User: Which surface of Sb8, a protein from Vibrionaceae, does this 75-residue minibinder cover?

Target sequence, possibly a single domain: MLLSLEEIKKQCKVDEDDTSQDDELNAYGLAASARLETELQRHVYATRAEIPESDLDAIALDEQRHGGEDLKLAIKLMVAHFYRNREQTSELTLKEIPEGFHALTGVYRLVPYGGNL

Starting binder: SPRPLSPTQEAAFRAMVEMMRNAVRAVRRRYGDGRSPEARAEIRRIVDQYREIIEGLAGPAGRELFEPVAREILQ

Predicted structure:
């Protein structure tokens, strides 16, 4: 998972000592990371060593400028979106992408945004 | 030829399926045995929503993996 539970709690303004939502918060972190990979059409790993040799299009955060902070911020925005809307399953379908998500992720896309335009 | 799921997408798939199963169990408890027309309709709505979530998280490959799970729940 690309974000720690501590980072997720900080983004969602949940106290570190409040463990009652840990499973749900981890699920949002996983969902946000997976949504990023689908957006990019690339798998995203924390480290180069985690990339399977057969996956030539994957990226590692530790190889990006500033440790991939822009991609981590995109994931954080998505996690906060899921958390704020957690009682409305239709908004978890990601039809309502947080503002800024596309701006943070666009340069990493395997197929550039609007590539056929 | 859909891309195979990454480890992250696979973990997200499993987490979302567990959340869906919990929601379905809650419906079944609320309606007694969960077999009334009202319970079945609500369960179908939940499954449909998670199908869209799964496709968003893991693309067509995720959707394909989801369909046997959906079929099992809706029996």
């Amino acid at each position: 998972m690309l974000l720690s539970l501590e980072e997720i709690k900080k983004q969602c303004k949940v106290d570190e000592d409040d463990t009652s939502q840990d499973d749900e918060l981890n699920a949002y972190g996983l969902a946000a990371s997976a949504r990023l990979e689908t957006e990019l059409q690339r798998h995203v790993y924390a480290t180069r060593a985690e990339i399977p040799e057969s996956d030539l299009d994957a990226i590692a955060l530790d190889e990006q400028r500033h440790g991939g902070e822009d991609l981590k911020l995109a994931i954080k925005l998505m996690v906060a979106h899921f958390y704020r809307n957690r009682e409305q399953t239709s908004e978890l379908t990601l039809k309502e992408i947080p503002e800024g998500f596309h701006a943070l992720t666009g340069v990493y896309r395997l197929v550039p945004y609007g590539g056929n335009l | 030829s859909p891309r195979p799921l990454s480890p992250t997408q696979e973990a997200a798939f499993r987490a979302m399926v567990e959340m869906m199963r919990n929601a379905v169990r809650a419906v079944r408890r609320r309606y007694g045995d969960g077999r009334s027309p009202e319970a079945r309709a609500e369960i179908r709505r939940i499954v449909d929503q998670y199908r869209e979530i799964i496709e968003g998280l893991a693309g067509p490959a995720g959707r394909e993996l989801f369909e046997p799970v959906a079929r099992e729940i809706l029996q």

Model: It covers a mostly helical face, where the target's A27, A31 and A34 lie among the larger Y28 and L30 and the polar E37 and T38. Binder helix 1 runs along this face, while helix 2 also reaches the stretch around target T89. All structures and outcomes here are computed rather than measured, with each effect on binding reflecting how a predictive model rates that variant's interface.

User: The first round changes the binder with R3L, P7K and A58H. What happens?

Model: The predicted effect is strongly negative. In the starting design, the binder's loop residue R3 rests on target Q41 and forms a salt bridge with target D57, while P7 and A58 graze target Y45 and T38, respectively. Leucine cannot keep that bridge, but the variant has no reliable placement, and no single change can be blamed.

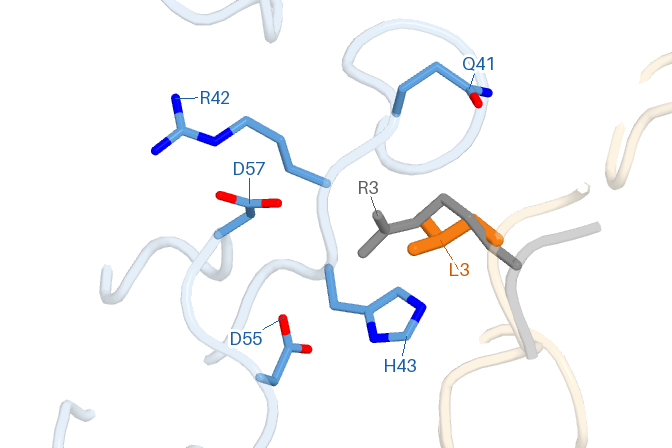
R3L is shown near target Q41, H43 and D57, with the old side chain gray, the new one orange and target residues blue. Dashes in these pictures mark polar contacts in a single prediction; the discussion ignores those that don't recur across predictions.

User: What about I53E, in helix 2?

Model: Its predicted effect is negative. Isoleucine lies against target L92, whereas glutamate meets target L94 and hydrogen-bonds to the backbone of target K95, which binder E52 now touches too. Placing a charge beside leucines may cost more than these contacts repay.

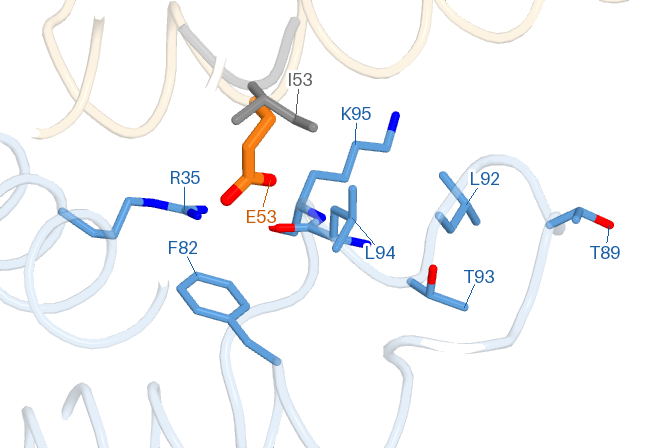
I53E is shown with target F82, L92, L94 and K95.

User: How does Q9Y, in helix 1, fare?

Model: It has a strongly negative predicted effect. Glutamine sits against target A34 and hydrogen-bonds to target T38. A rigid aromatic ring may be too bulky there, though the variant's pose is too uncertain to tell.

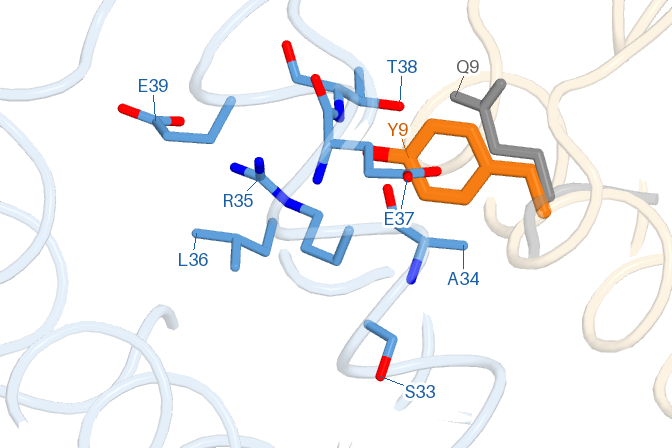
Q9Y is laid onto the earlier design's pose, beside target A34, E37 and T38.

User: And A11L, in the same helix?

Model: The predicted effect is negative. Both side chains contact target L30, and binder R3 gains a contact with target H43, so the contacts do not explain the decline.

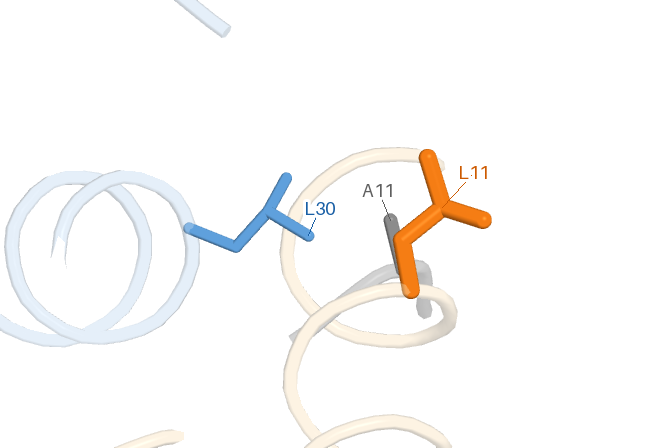
A11L is shown beside target L30.

User: What comes of combining R3K, S6E and Y50G?

Model: Together their predicted effect is strongly negative, with no dependable pose. Beforehand, binder R3 pairs with target D57, binder S6 hydrogen-bonds to target E37 and touches target H43, and Y50 in helix 2 has no stable target contact. The new glutamate might repel E37, or glycine might weaken helix 2, but this round cannot separate the causes.

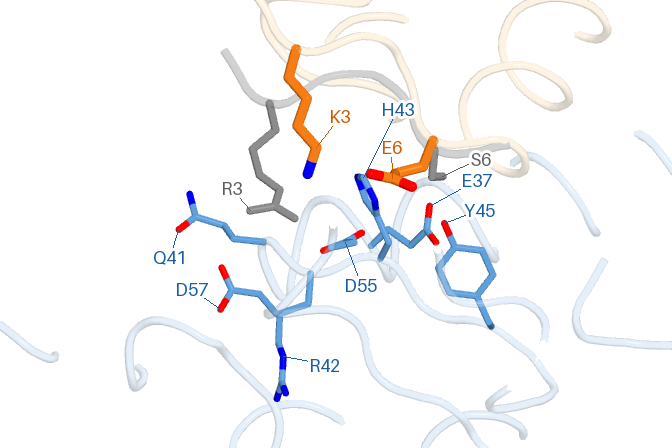
R3K and S6E are laid onto the earlier design's pose, near target E37, Q41, H43 and D57.

User: What does L57I do in helix 2?

Model: The predicted effect is positive, and this variant replaces the start as the working design. Leucine contacts target A31 and A34; isoleucine keeps A31 and the backbone hydrogen bond to target T38. Elsewhere, binder Q49 gains target L94 and binder E52 gains target K95. Branching closer to the backbone may seat the helix a little differently.

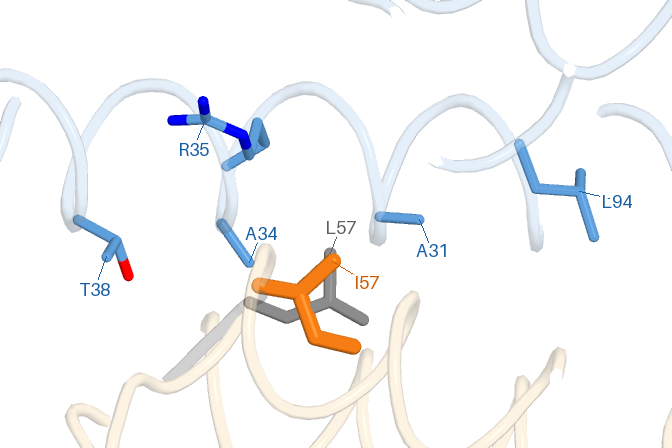
L57I is shown with target A31, A34, R35 and T38.

User: How about R3P, in the opening loop?

Model: Here the predicted effect is negative. In the working design, arginine only brushes target Q41, D57 and L110, and proline makes no lasting contact. Those faint contacts may matter, or proline may restrict the loop unhelpfully.

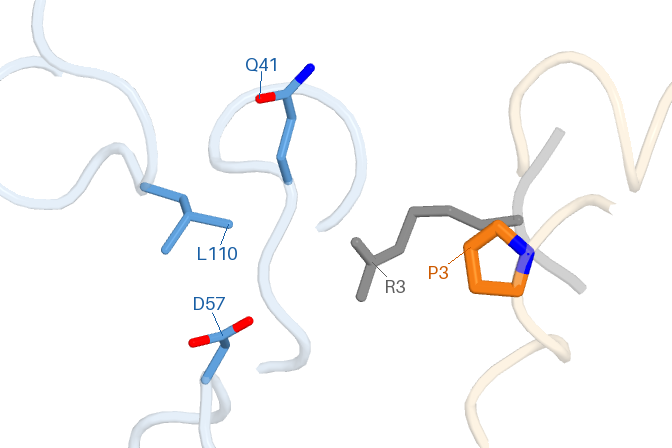
R3P is shown with target Q41, D57 and L110.

User: And S6H, in the same loop?

Model: The predicted effect is about neutral, so serine stays. Histidine keeps the contact with target H43 but loses the hydrogen bond to target E37. Binder T8 also loses target S33, and binder Q9 loses target A34 and T38, while binder I57 gains target R35. The lost contacts appear dispensable, or the gain offsets them.

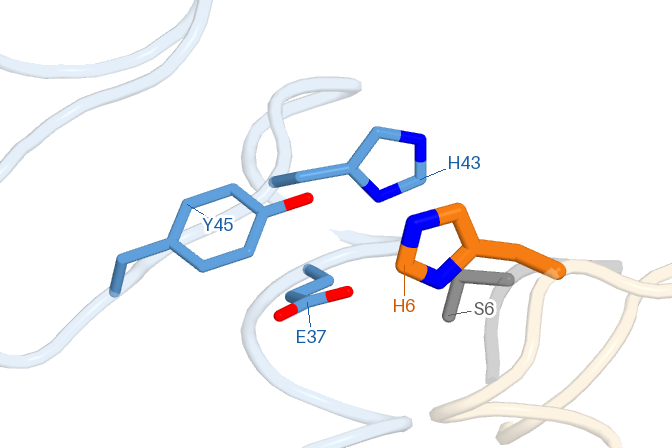
S6H is shown with target E37, H43 and Y45.

User: What follows from S1P, E10L and M16I together?

Model: Their predicted effect is negative. Binder positions 1 and 10 make no consistent target contact before or after. In helix 1, M16 spans target A27 and A31, while isoleucine reaches only A31, and binder Q49 loses target L94. Shorter reach is a plausible cause, though this round does not isolate it.

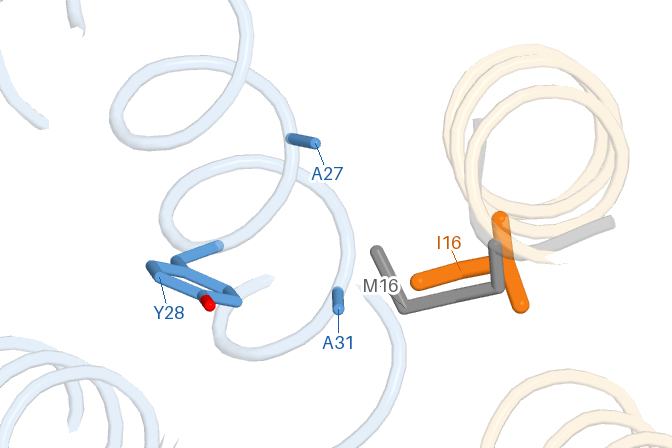
M16I is shown with target A27, Y28 and A31.

User: What about M16L alone?

Model: That also has a negative predicted effect. Leucine loses target A27 and only skims target A31, and binder Q49 again loses target L94. Both replacements suggest that methionine's long, unbranched chain reaches across these small alanines better than a branched one.

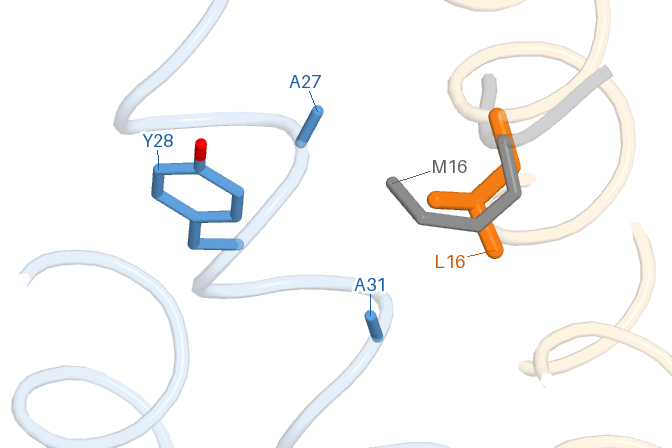
M16L is shown with target A27, Y28 and A31.

User: How does the round with N22K, I53F and G56E turn out?

Model: The predicted effect is positive, and all three join the working design. Where I53 only grazed target L94, phenylalanine nestles against target A31, F82 and L94, a nonpolar patch suited to a ring. G56 lightly touched target R35 and T38; glutamate lies along R35 and forms a salt bridge with it. Binder position 22, in helix 1, has no steady partner either way, and binder Q49 and E52 lose target L94 and K95. The ring and the charge pair are likely contributors, but their shares are unknown.

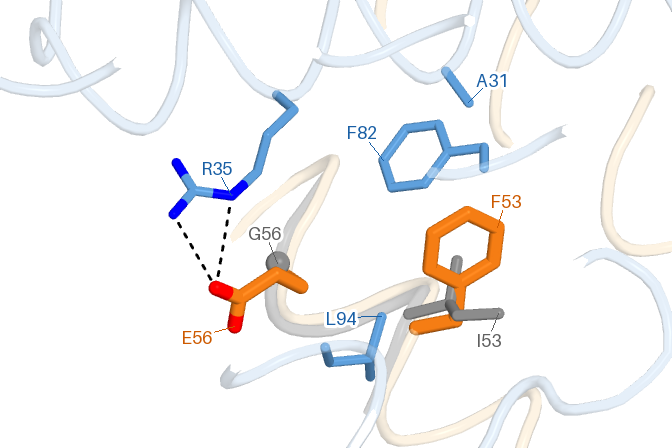
I53F and G56E are shown with target A31, R35, F82 and L94.

User: What does D33G, in a binder loop, do?

Model: Its predicted effect is essentially neutral, and it is not carried forward. Neither residue holds a contact with the target, which fits a position away from the interface.

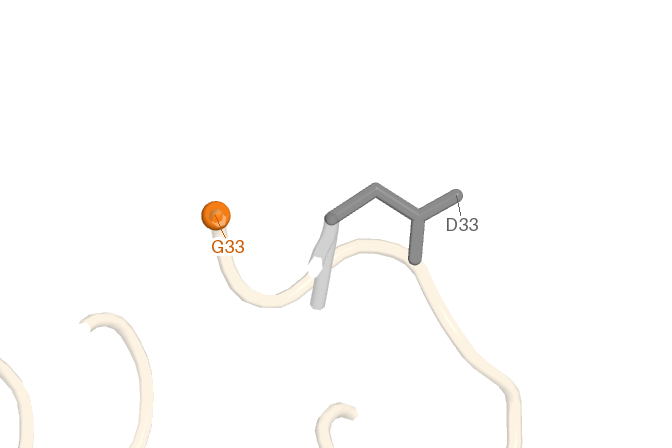
D33G is shown with no target residue close enough to draw.

User: And T8I, A11V and Y50F?

Model: The predicted effect is strongly negative. In the working design, T8 rests on target S33 and A34, A11 rests on target L30, and Y50 has no regular target partner. Extra bulk on helix 1 could crowd the target helix, but the variant cannot be placed reliably, and a role for Y50F cannot be excluded.

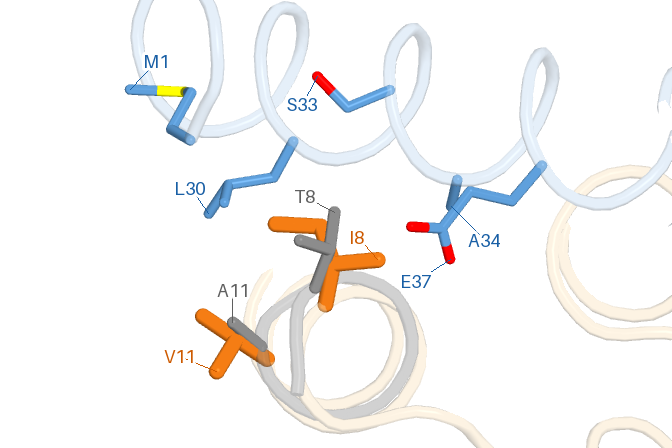
T8I and A11V are shown with target L30, S33, A34 and E37.

User: What happens with F53Y?

Model: A large negative effect is predicted. Phenylalanine contacts target A31, F82 and L94, while tyrosine retains only L94. The added hydroxyl probably fits poorly in this nonpolar patch, where it would need both room and a hydrogen-bond partner.

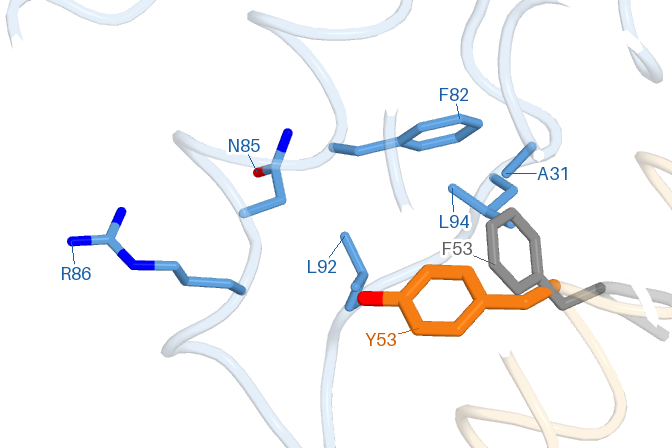
F53Y is shown with target A31, F82 and L94.

User: How does Q9L compare with the working design?

Model: The predicted effect is negative. Leucine keeps the contact with target A34 but cannot make glutamine's hydrogen bond to target T38. Taken with Q9Y, this suggests a preference for a flexible polar side chain. The bond may not be the whole reason, since S6H loses it without a clear cost.

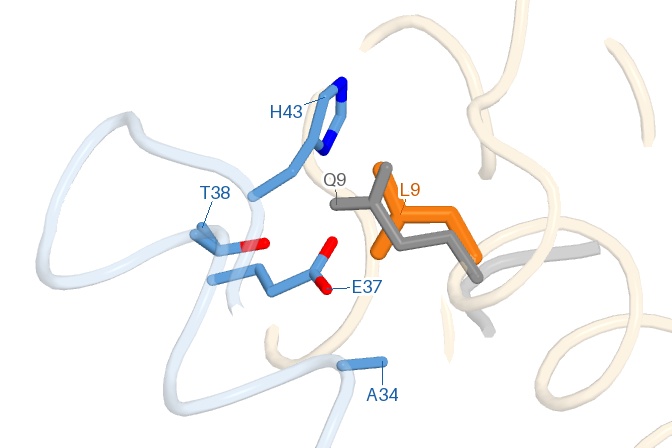
Q9L is shown with target A34, E37 and T38.

User: What about G59S, in the loop after helix 2?

Model: Its predicted effect is strongly negative. Glycine just brushes target T38, serine has no persistent contact, and the backbone hydrogen bond from binder I57 to T38 disappears. Glycine may permit a backbone turn that positions the helix end for that bond.

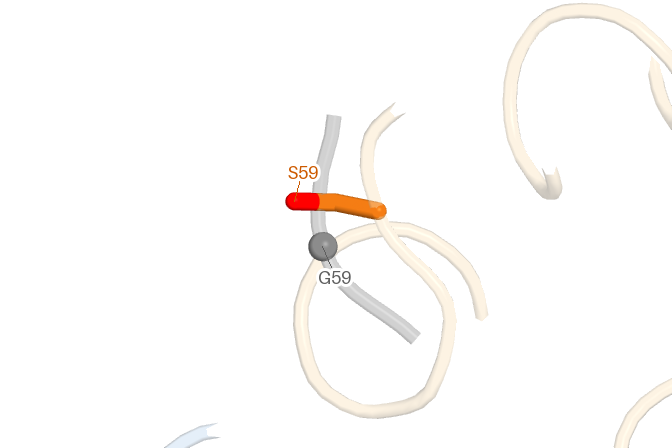
G59S is shown with no target residue near enough to draw.

User: What results from A15S, Q49M and F53Y?

Model: The combination has a strongly negative predicted effect and yields no trustworthy pose. Before the changes, A15 in helix 1 contacts target A27, Q49 in helix 2 contacts target T89, and F53 occupies the nonpolar patch. F53Y is very unfavorable alone, so this says little about the other two.

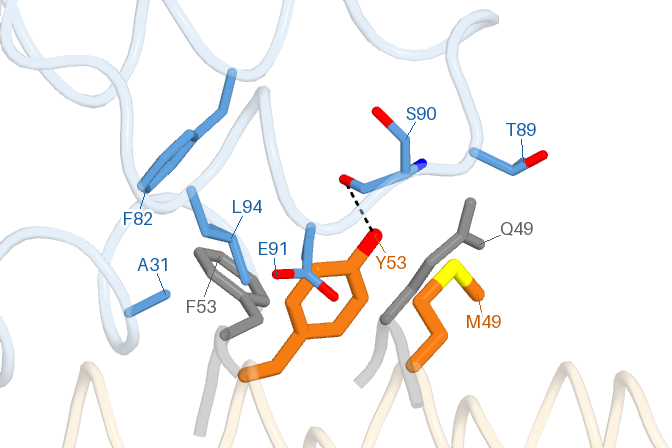
F53Y and Q49M are shown with target A31, F82, T89 and L94.

User: And A58I, at the end of helix 2?

Model: The predicted effect is positive, so it enters the working design. Alanine grazes target T38, and isoleucine only grazes target A34 and T38. Elsewhere, binder K22 gains a salt bridge with target D23, and binder E56 meets target K95. However, binder E52 approaches the like-charged target E91, and binder Q9 loses target A34 and T38. The larger side chain may shift the binder's seating, but its own contacts do not explain the gain.

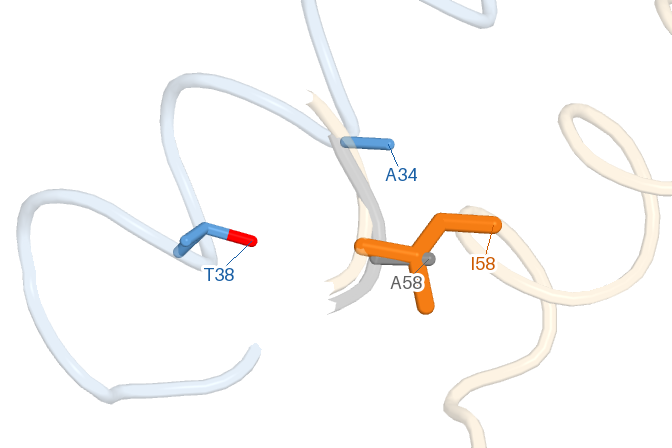
A58I is shown with target A34 and T38.

User: What does Q49N do?

Model: The predicted effect is roughly neutral, and glutamine stays. Q49 touches target T89 and hydrogen-bonds to its backbone, while the shorter asparagine hardly reaches it. Binder K22 loses its salt bridge with target D23 as binder R3 gains one with target D57, so these outlying contacts may trade off.

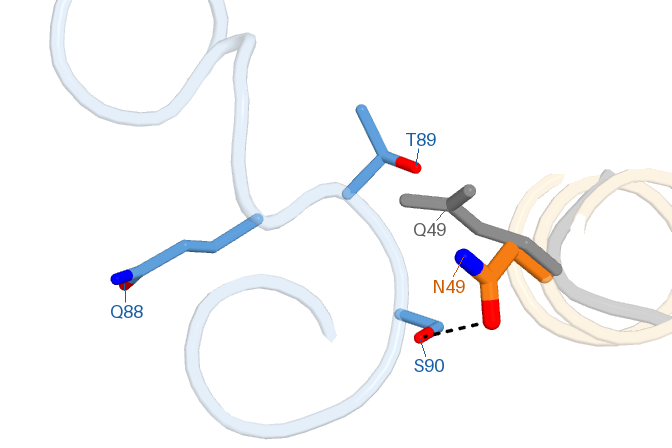
Q49N is shown with target Q88, T89 and S90.

User: Which design is best overall?

Model: The one carrying N22K, I53F, G56E, L57I and A58I. Its predicted effect relative to the start is strongly positive, and its interface is modelled with confidence.

Final binder: SPRPLSPTQEAAFRAMVEMMRKAVRAVRRRYGDGRSPEARAEIRRIVDQYREFIEEIIGPAGRELFEPVAREILQ

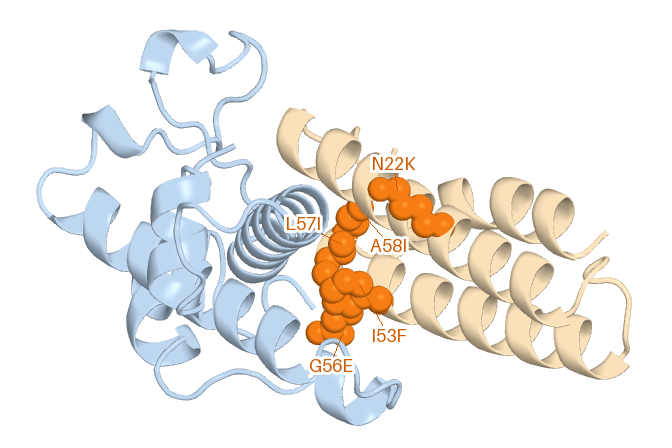
The whole final complex is shown with the target pale blue, the binder pale orange and side chains that differ from the start as orange spheres.

User: So what does this target want from a binder?

Model: The predictions favor a close nonpolar fit along the target's alanine-rich helix. On binder helix 1, that means small residues at T8, A11, A12 and A15, with M16 reaching across target A27 and A31 and M19 meeting target A27 and Y28. On helix 2, they favor phenylalanine at 53 against target A31, F82 and L94, and glutamate at 56 opposite target R35, although these arrived together with K22. Isoleucine suits binder positions 57 and 58, and glycine at 59 appears to support the backbone bond from I57 to target T38. Arginine at binder position 3 and glutamine at 9 are worth keeping, while positions 6, 33 and 49 each tolerate a substitution.

In the binder, the predictions argue against glutamate or tyrosine at 53, branched side chains at 16, added bulk at 11, leucine or tyrosine at 9, proline at 3 and serine at 59.